# Residue replacements in a nanobody against an endoribonuclease L-PSP family protein

The target, an endoribonuclease L-PSP family protein from Actinomycetes: MTNEHPYPPAFRSGDLVSVSGRLGVTETGALLPGGFDAECPQAFANLDAALRSVGATRADVVKVVVYLTDIADRDGLNRVYEEFFAEPRPARTCVGVASLPYGGVVEVEALARVRDV

The starting nanobody, numbered sequentially like the target: EVQLVESGGGLVQPGGSLTLSCAASGFISIIGREAWYRQAPGKKRELVAGIWGRDGKFYMDSVKGRFTISRDNAKNSVYLQMNSLRAEDTAVYYCAAVARSEGDPGTFTLYWGQGTLVTVSS

All structures and binding outcomes below were computed, and none was measured.

## G56→T/F108→H

The starting nanobody was the first template, meaning the best design so far. Its G56 in CDR2 grazed target E83, while F108 in CDR3 lay against target Q42, A45 and N46 and shared a backbone hydrogen bond with E27. In this mutant, predicted target binding was greatly diminished.

No reliable pose emerged. Histidine may have been too polar to stand in for phenylalanine, but the two replacements could not be separated.

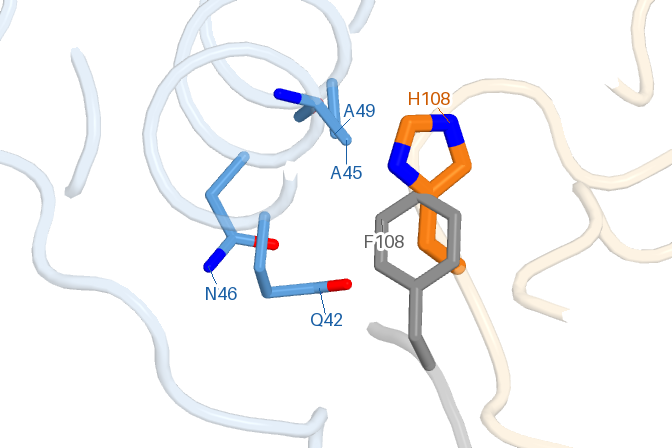
F108→H near target Q42, A45, N46 and A49, with the old side chain gray, the new one orange and target residues blue. Dashes in these pictures mark polar contacts in a single prediction; the text counts only contacts that most of the models share.

## L110→I

L110 in CDR3 rested on L32 and P33 of a target loop. Isoleucine here sharply weakened modelled binding.

I110 kept target L32 and reached T26, but lost P33. Since the two side chains are equal in size and both hydrophobic, the position of the branch probably mattered.

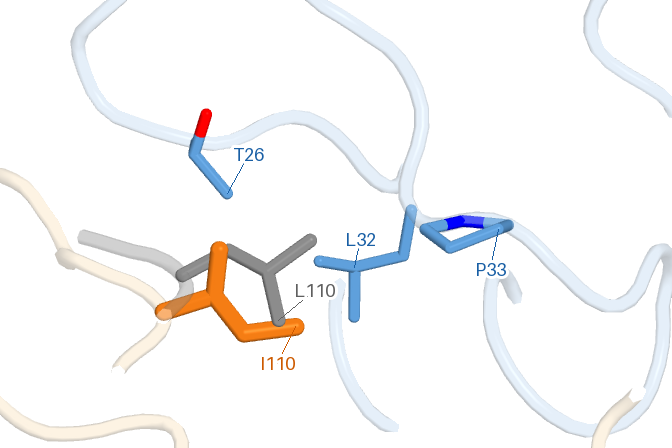
L110→I beside target T26, L32 and P33.

## W52→F/T107→Y

W52 in CDR2 sat against target P41 and V80, and T107 in CDR3 against target E27. When we introduced both replacements, what we saw was far looser predicted binding.

The mutant could not be placed with confidence. Either the smaller ring at 52 or the added bulk at 107 could have been responsible.

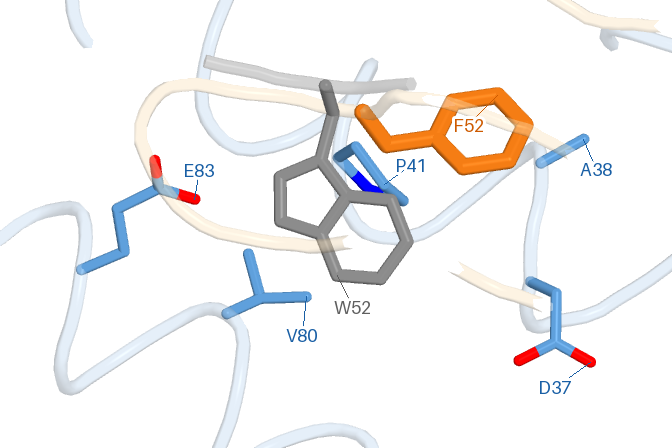
W52→F overlaid on the template's pose, with target D37, A38, P41, V80 and E83.

## D55→Y/T109→S

D55 in CDR2 hydrogen-bonded through its backbone to target E83, despite their like charges. T109 in CDR3 touched and hydrogen-bonded to target E27. In summary, the pair was a large predicted setback.

There was no trustworthy pose to explain it. Removing an apparent charge repulsion was no guarantee of improvement, at least alongside a second change.

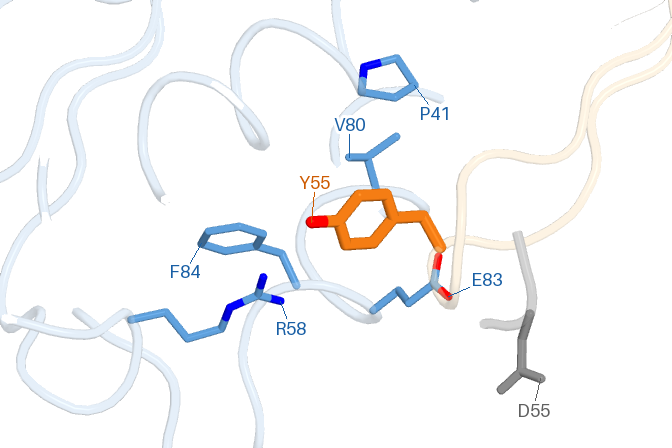
D55→Y overlaid on the template's pose, with target P41, R58, V80, E83 and F84.

## W52→F

Here the tryptophan lying on target P41 and V80 was replaced alone. Grafting phenylalanine onto the template greatly loosened its computed grip.

Again no dependable pose resulted, so this replacement was damaging even without T107→Y. The broad indole ring was probably needed to span these helical residues.

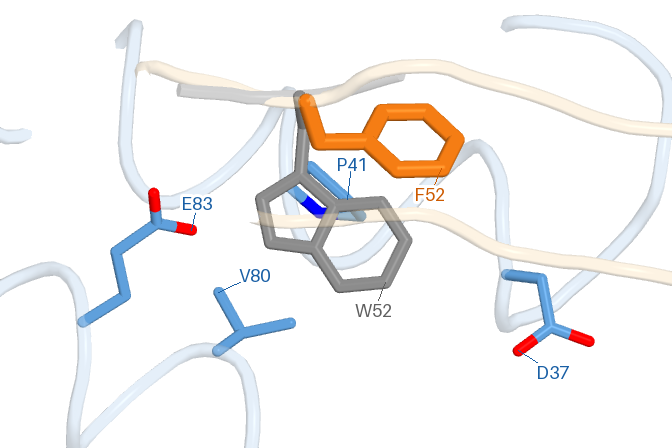
W52→F overlaid on the template's pose, with target D37, P41, V80 and E83.

## R33→H

R33 in CDR1 hydrogen-bonded to target Q42. Predicted binding after R33→H was better than that of the template, and this mutant took its place.

H33 hydrogen-bonded to both the side chain and backbone of target Q42, and pressed against P41 and Q42. A compact ring apparently added packing while keeping the polar contact.

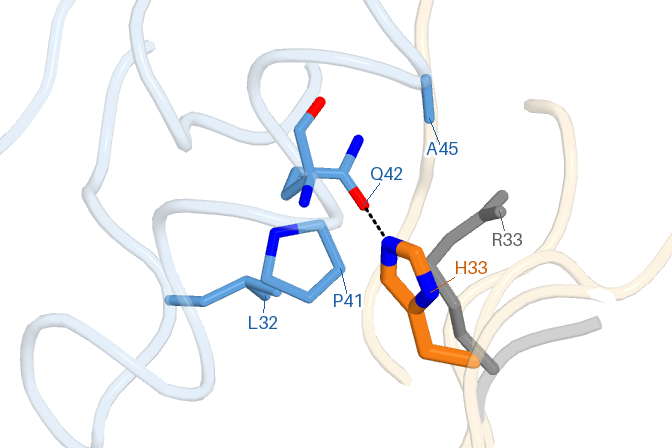
R33→H among target L32, P41, Q42 and A45.

## H33→W/G56→Y

Binder H33 engaged target P41 and Q42, whereas binder G56 hardly reached target E83. In this mutant, predicted target binding was greatly enhanced, and both replacements were carried forward.

W33 gave up the bonds to target Q42 and covered L32, A38 and P41. Y56 lay along target R79, V80 and E83, with a backbone hydrogen bond to E83, and binder W52 gained target F44 and F84. The larger rings likely buried more surface, though neither could be credited alone.

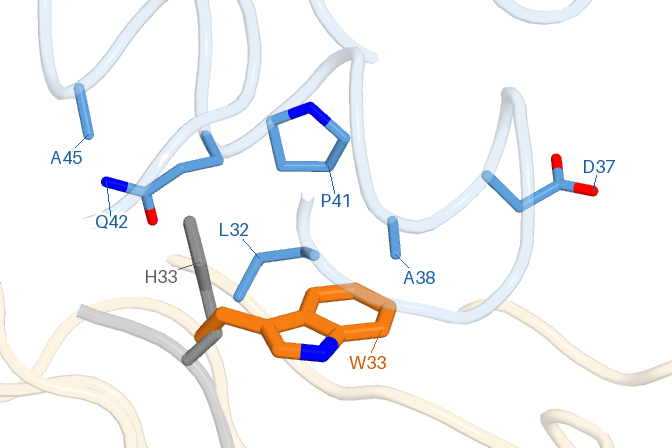
H33→W among target L32, D37, A38, P41, Q42 and A45.

## W52→F alongside W33 and Y56

Binder W52 now contacted target P41, F44, V80, E83 and F84. Phenylalanine at this position severely weakened predicted binding.

F52 retained target P41, V80 and E83 but missed both phenylalanines, and binder F108 lost target Q42. This suggested that the smaller ring could not reach far enough across the hydrophobic patch.

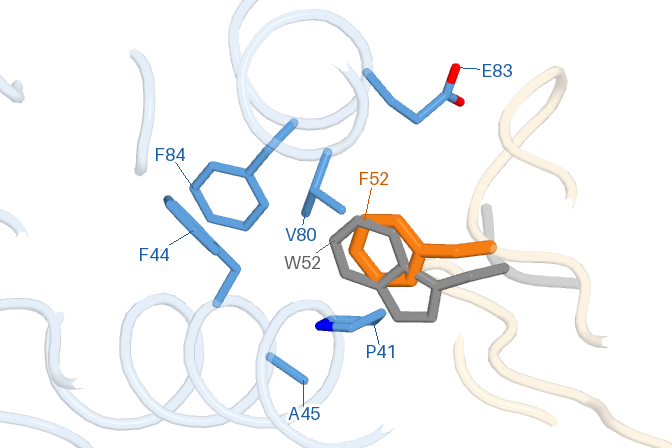
W52→F with target P41, F44, A45, V80, E83 and F84.

## F58→V

F58 in CDR2 leaned on target D37. With valine introduced, we saw tighter modelled binding, and the mutant became the template.

V58 still touched target D37, and binder W33 now did too. Binder Y56 gained target P41 and a hydrogen bond to the D37 backbone. In exchange, binder L47, W52 and Y56 lost packing with target D37, F44 and E83, respectively. The smaller side chain may have let the neighbouring rings settle.

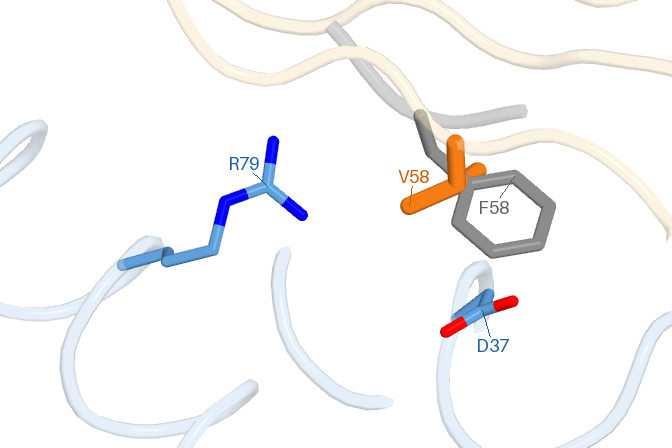
F58→V beside target D37 and R79.

## R100→E/P105→F

In CDR3, R100 sat near the like-charged target R52, and P105 brushed target A49. The predicted result was a neutral change, so the template stayed.

E100 formed a salt bridge with target R52, while F105 found no lasting contact. The cost of stripping water from the charges may have offset their attraction.

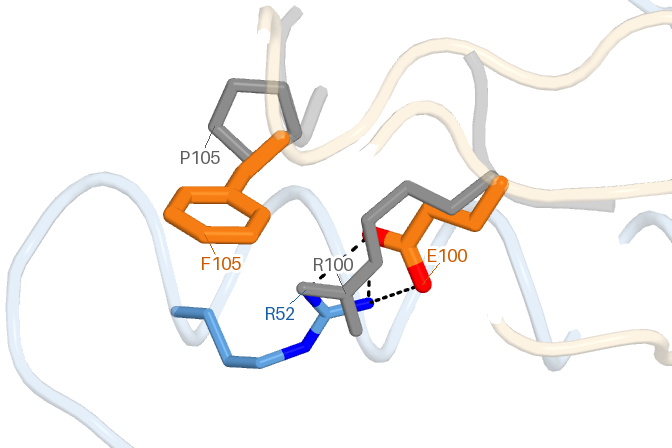
R100→E/P105→F with target R52.

## T109→K

Binder T109 by now only skimmed target E27. Grafting lysine onto the template left its predicted grip about the same, and the replacement was not kept.

K109 lay against target E27 without forming a salt bridge, so the added charge seemingly contributed little.

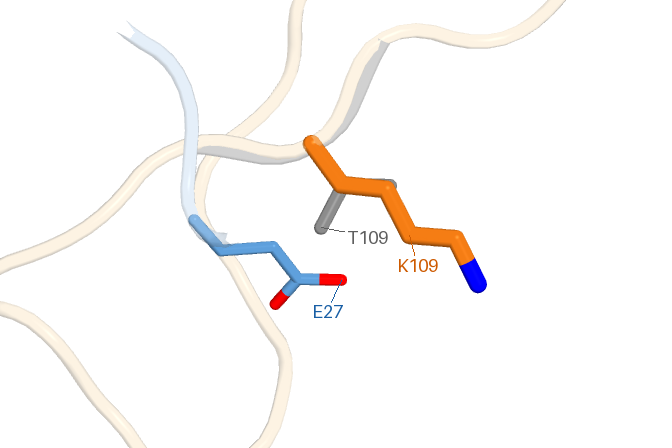
T109→K beside target E27.

## Y56→G/L110→V

Binder Y56 bonded to the backbone of target D37 and covered P41, R79 and V80, while binder L110 rested on target L32 and P33. Computed binding after both replacements was far worse than the template's.

No convincing pose was found. Both replacements removed side-chain bulk from the interface, so lost packing at either site was a plausible cause.

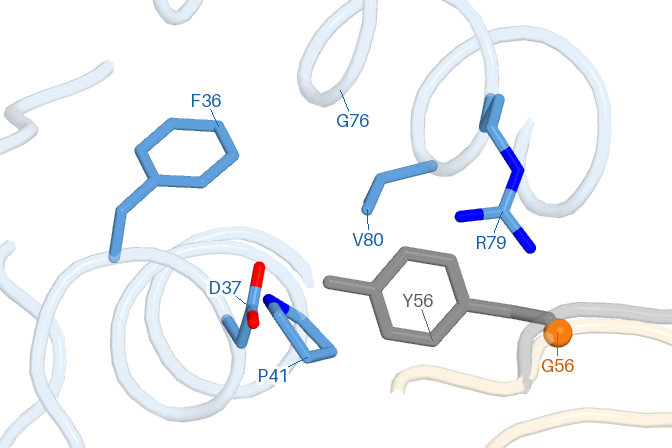
Y56→G overlaid on the template's pose, with target F36, D37, P41, G76, R79 and V80.

## W52→F/V58→Y

Binder W52 touched target P41, V80, E83 and F84, and binder V58 touched target D37. In this mutant, modelled target binding was much diminished.

F52 lost target F84. Y58 hydrogen-bonded to target D37, but binder Y56 shifted from target D37 and P41 back to E83, and binder F108 lost target A45. W52→F could have explained the drop alone, although the shift in Y56 fitted the idea that a ring at 58 crowded it.

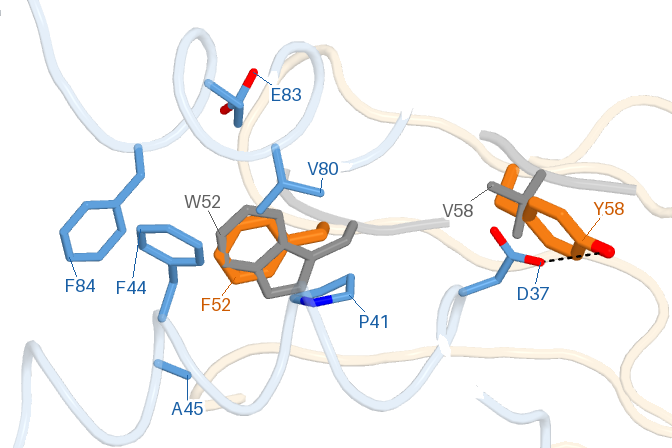
W52→F/V58→Y with target D37, P41, F44, A45, V80, E83 and F84.

## F108→W

Binder F108 lay on target Q42, A45 and N46, its backbone paired with that of E27. Tryptophan here left predicted binding essentially as it was, and the template was retained.

W108 kept the E27 bond and the contact with target A45, trading Q42 and N46 for a hydrogen bond to the A45 backbone. Binder V98 and T109 gained packing with target T26 and E27, respectively. Gains and losses apparently balanced.

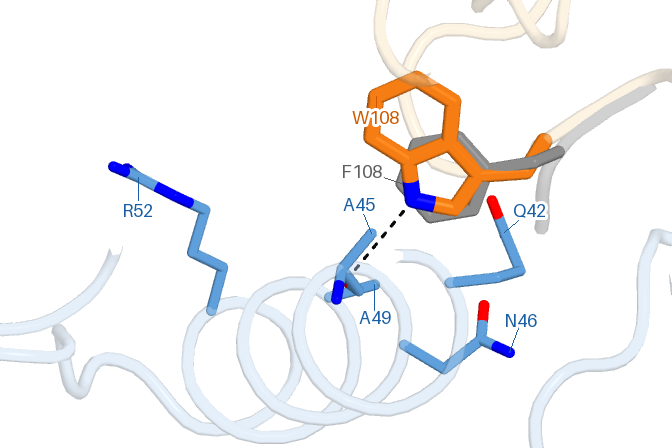
F108→W near target Q42, A45, N46, A49 and R52.

## W33→Y

Binder W33 covered target L32, D37, A38 and P41. Once tyrosine was introduced, we saw much looser predicted binding.

Y33 reached only target L32 and A38, and binder Y56 lost its bond to the target D37 backbone. Tryptophan's larger face probably both filled this site and supported the arrangement of CDR2.

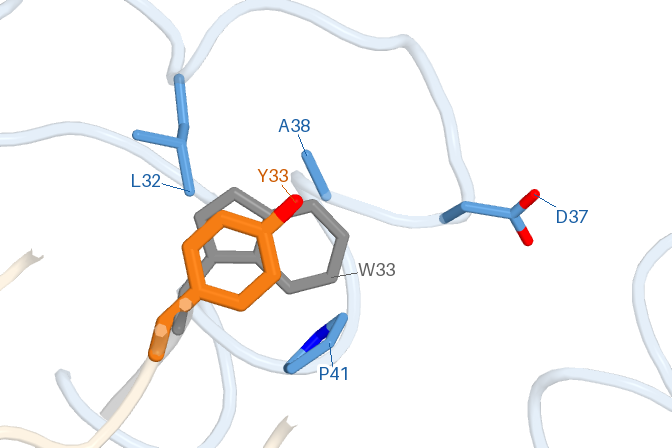
W33→Y among target L32, D37, A38 and P41.

## W52→F/Y56→M

Binder W52 and Y56 shared target P41 and V80, with the former also reaching E83 and F84 and the latter D37 and R79. Overall, this pair was a major predicted setback.

F52 kept only target P41 and V80, M56 kept only R79, and binder D55 lost its backbone bond to target E83. CDR2 seemed to have loosened broadly, but methionine's share was unclear because W52→F was harmful alone.

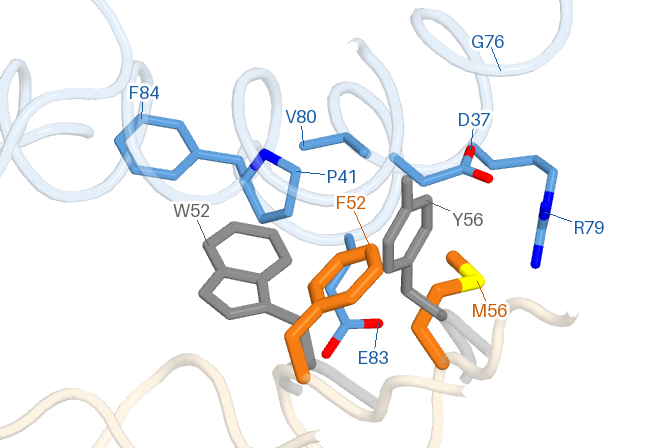
W52→F/Y56→M with target D37, P41, G76, R79, V80, E83 and F84.

## V58→A/G106→A

Binder V58 contacted target D37, and G106 in CDR3 just reached target A49. Grafting both alanines onto the template left its modelled grip roughly unchanged, and neither was adopted.

A58 still met target D37, and A106 remained at the edge of target A49. Position 58 appeared to need little bulk.

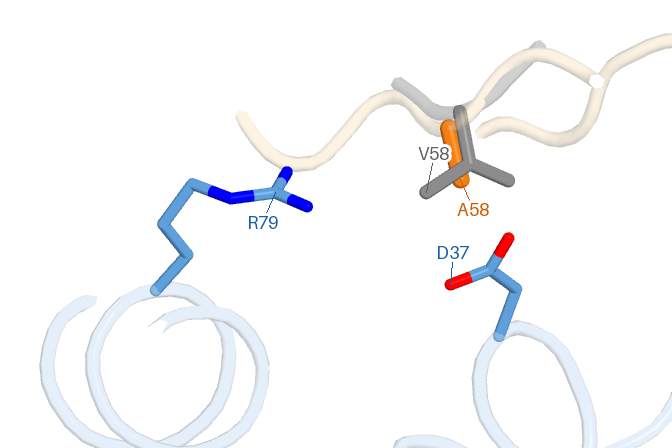
V58→A beside target D37 and R79.

## R100→E

Binder R100, close to the positive charge of target R52, was replaced alone. Predicted binding afterwards was on par with that of the template, which was kept.

The salt bridge from E100 to target R52 formed again. Its lack of effect suggested that P105→F had not been masking a benefit.

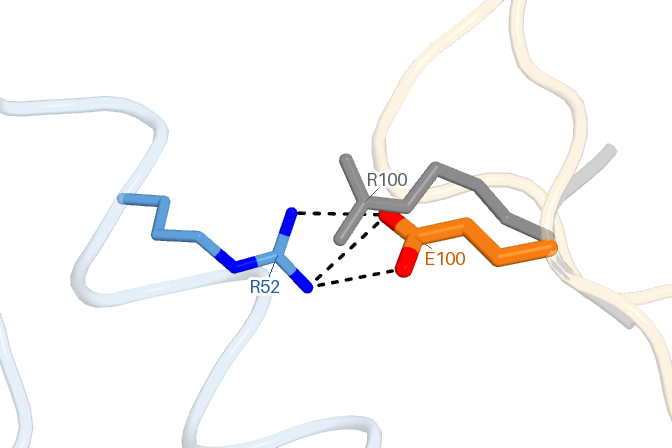
R100→E beside target R52.

## The best design and what the target wanted

The best design carried R33→W/G56→Y/F58→V and was predicted to bind far better than the start, with a confidently modelled interface.

Its sequence: EVQLVESGGGLVQPGGSLTLSCAASGFISIIGWEAWYRQAPGKKRELVAGIWGRDYKVYMDSVKGRFTISRDNAKNSVYLQMNSLRAEDTAVYYCAAVARSEGDPGTFTLYWGQGTLVTVSS

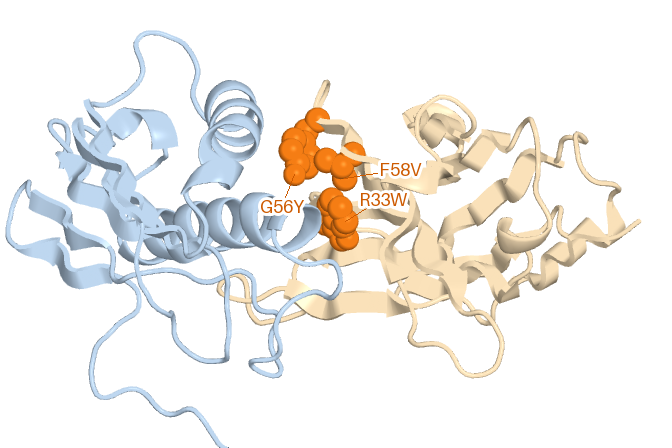
The final complex, with the target pale blue, the binder pale orange and the side chains of R33→W/G56→Y/F58→V as orange spheres.

The predictions favored large aromatics gathered around target P41: binder W33 reaching toward target L32 and A38, W52 toward V80 and F84, and Y56 toward R79 and the D37 backbone. The case for Y56 was less direct, since it was never changed alone. Beside these rings, a small side chain such as valine was preferred at 58.

In CDR3, the predictions favored leucine at 110 against target L32 and P33, with framework Y37 and W112 also meeting that proline. They accepted phenylalanine or tryptophan at 108, and gave no clear reward for complementary charges at 100 or 109. The clearest replacements to avoid were W52→F, W33→Y and L110→I, which all looked conservative but cost heavily in predicted binding.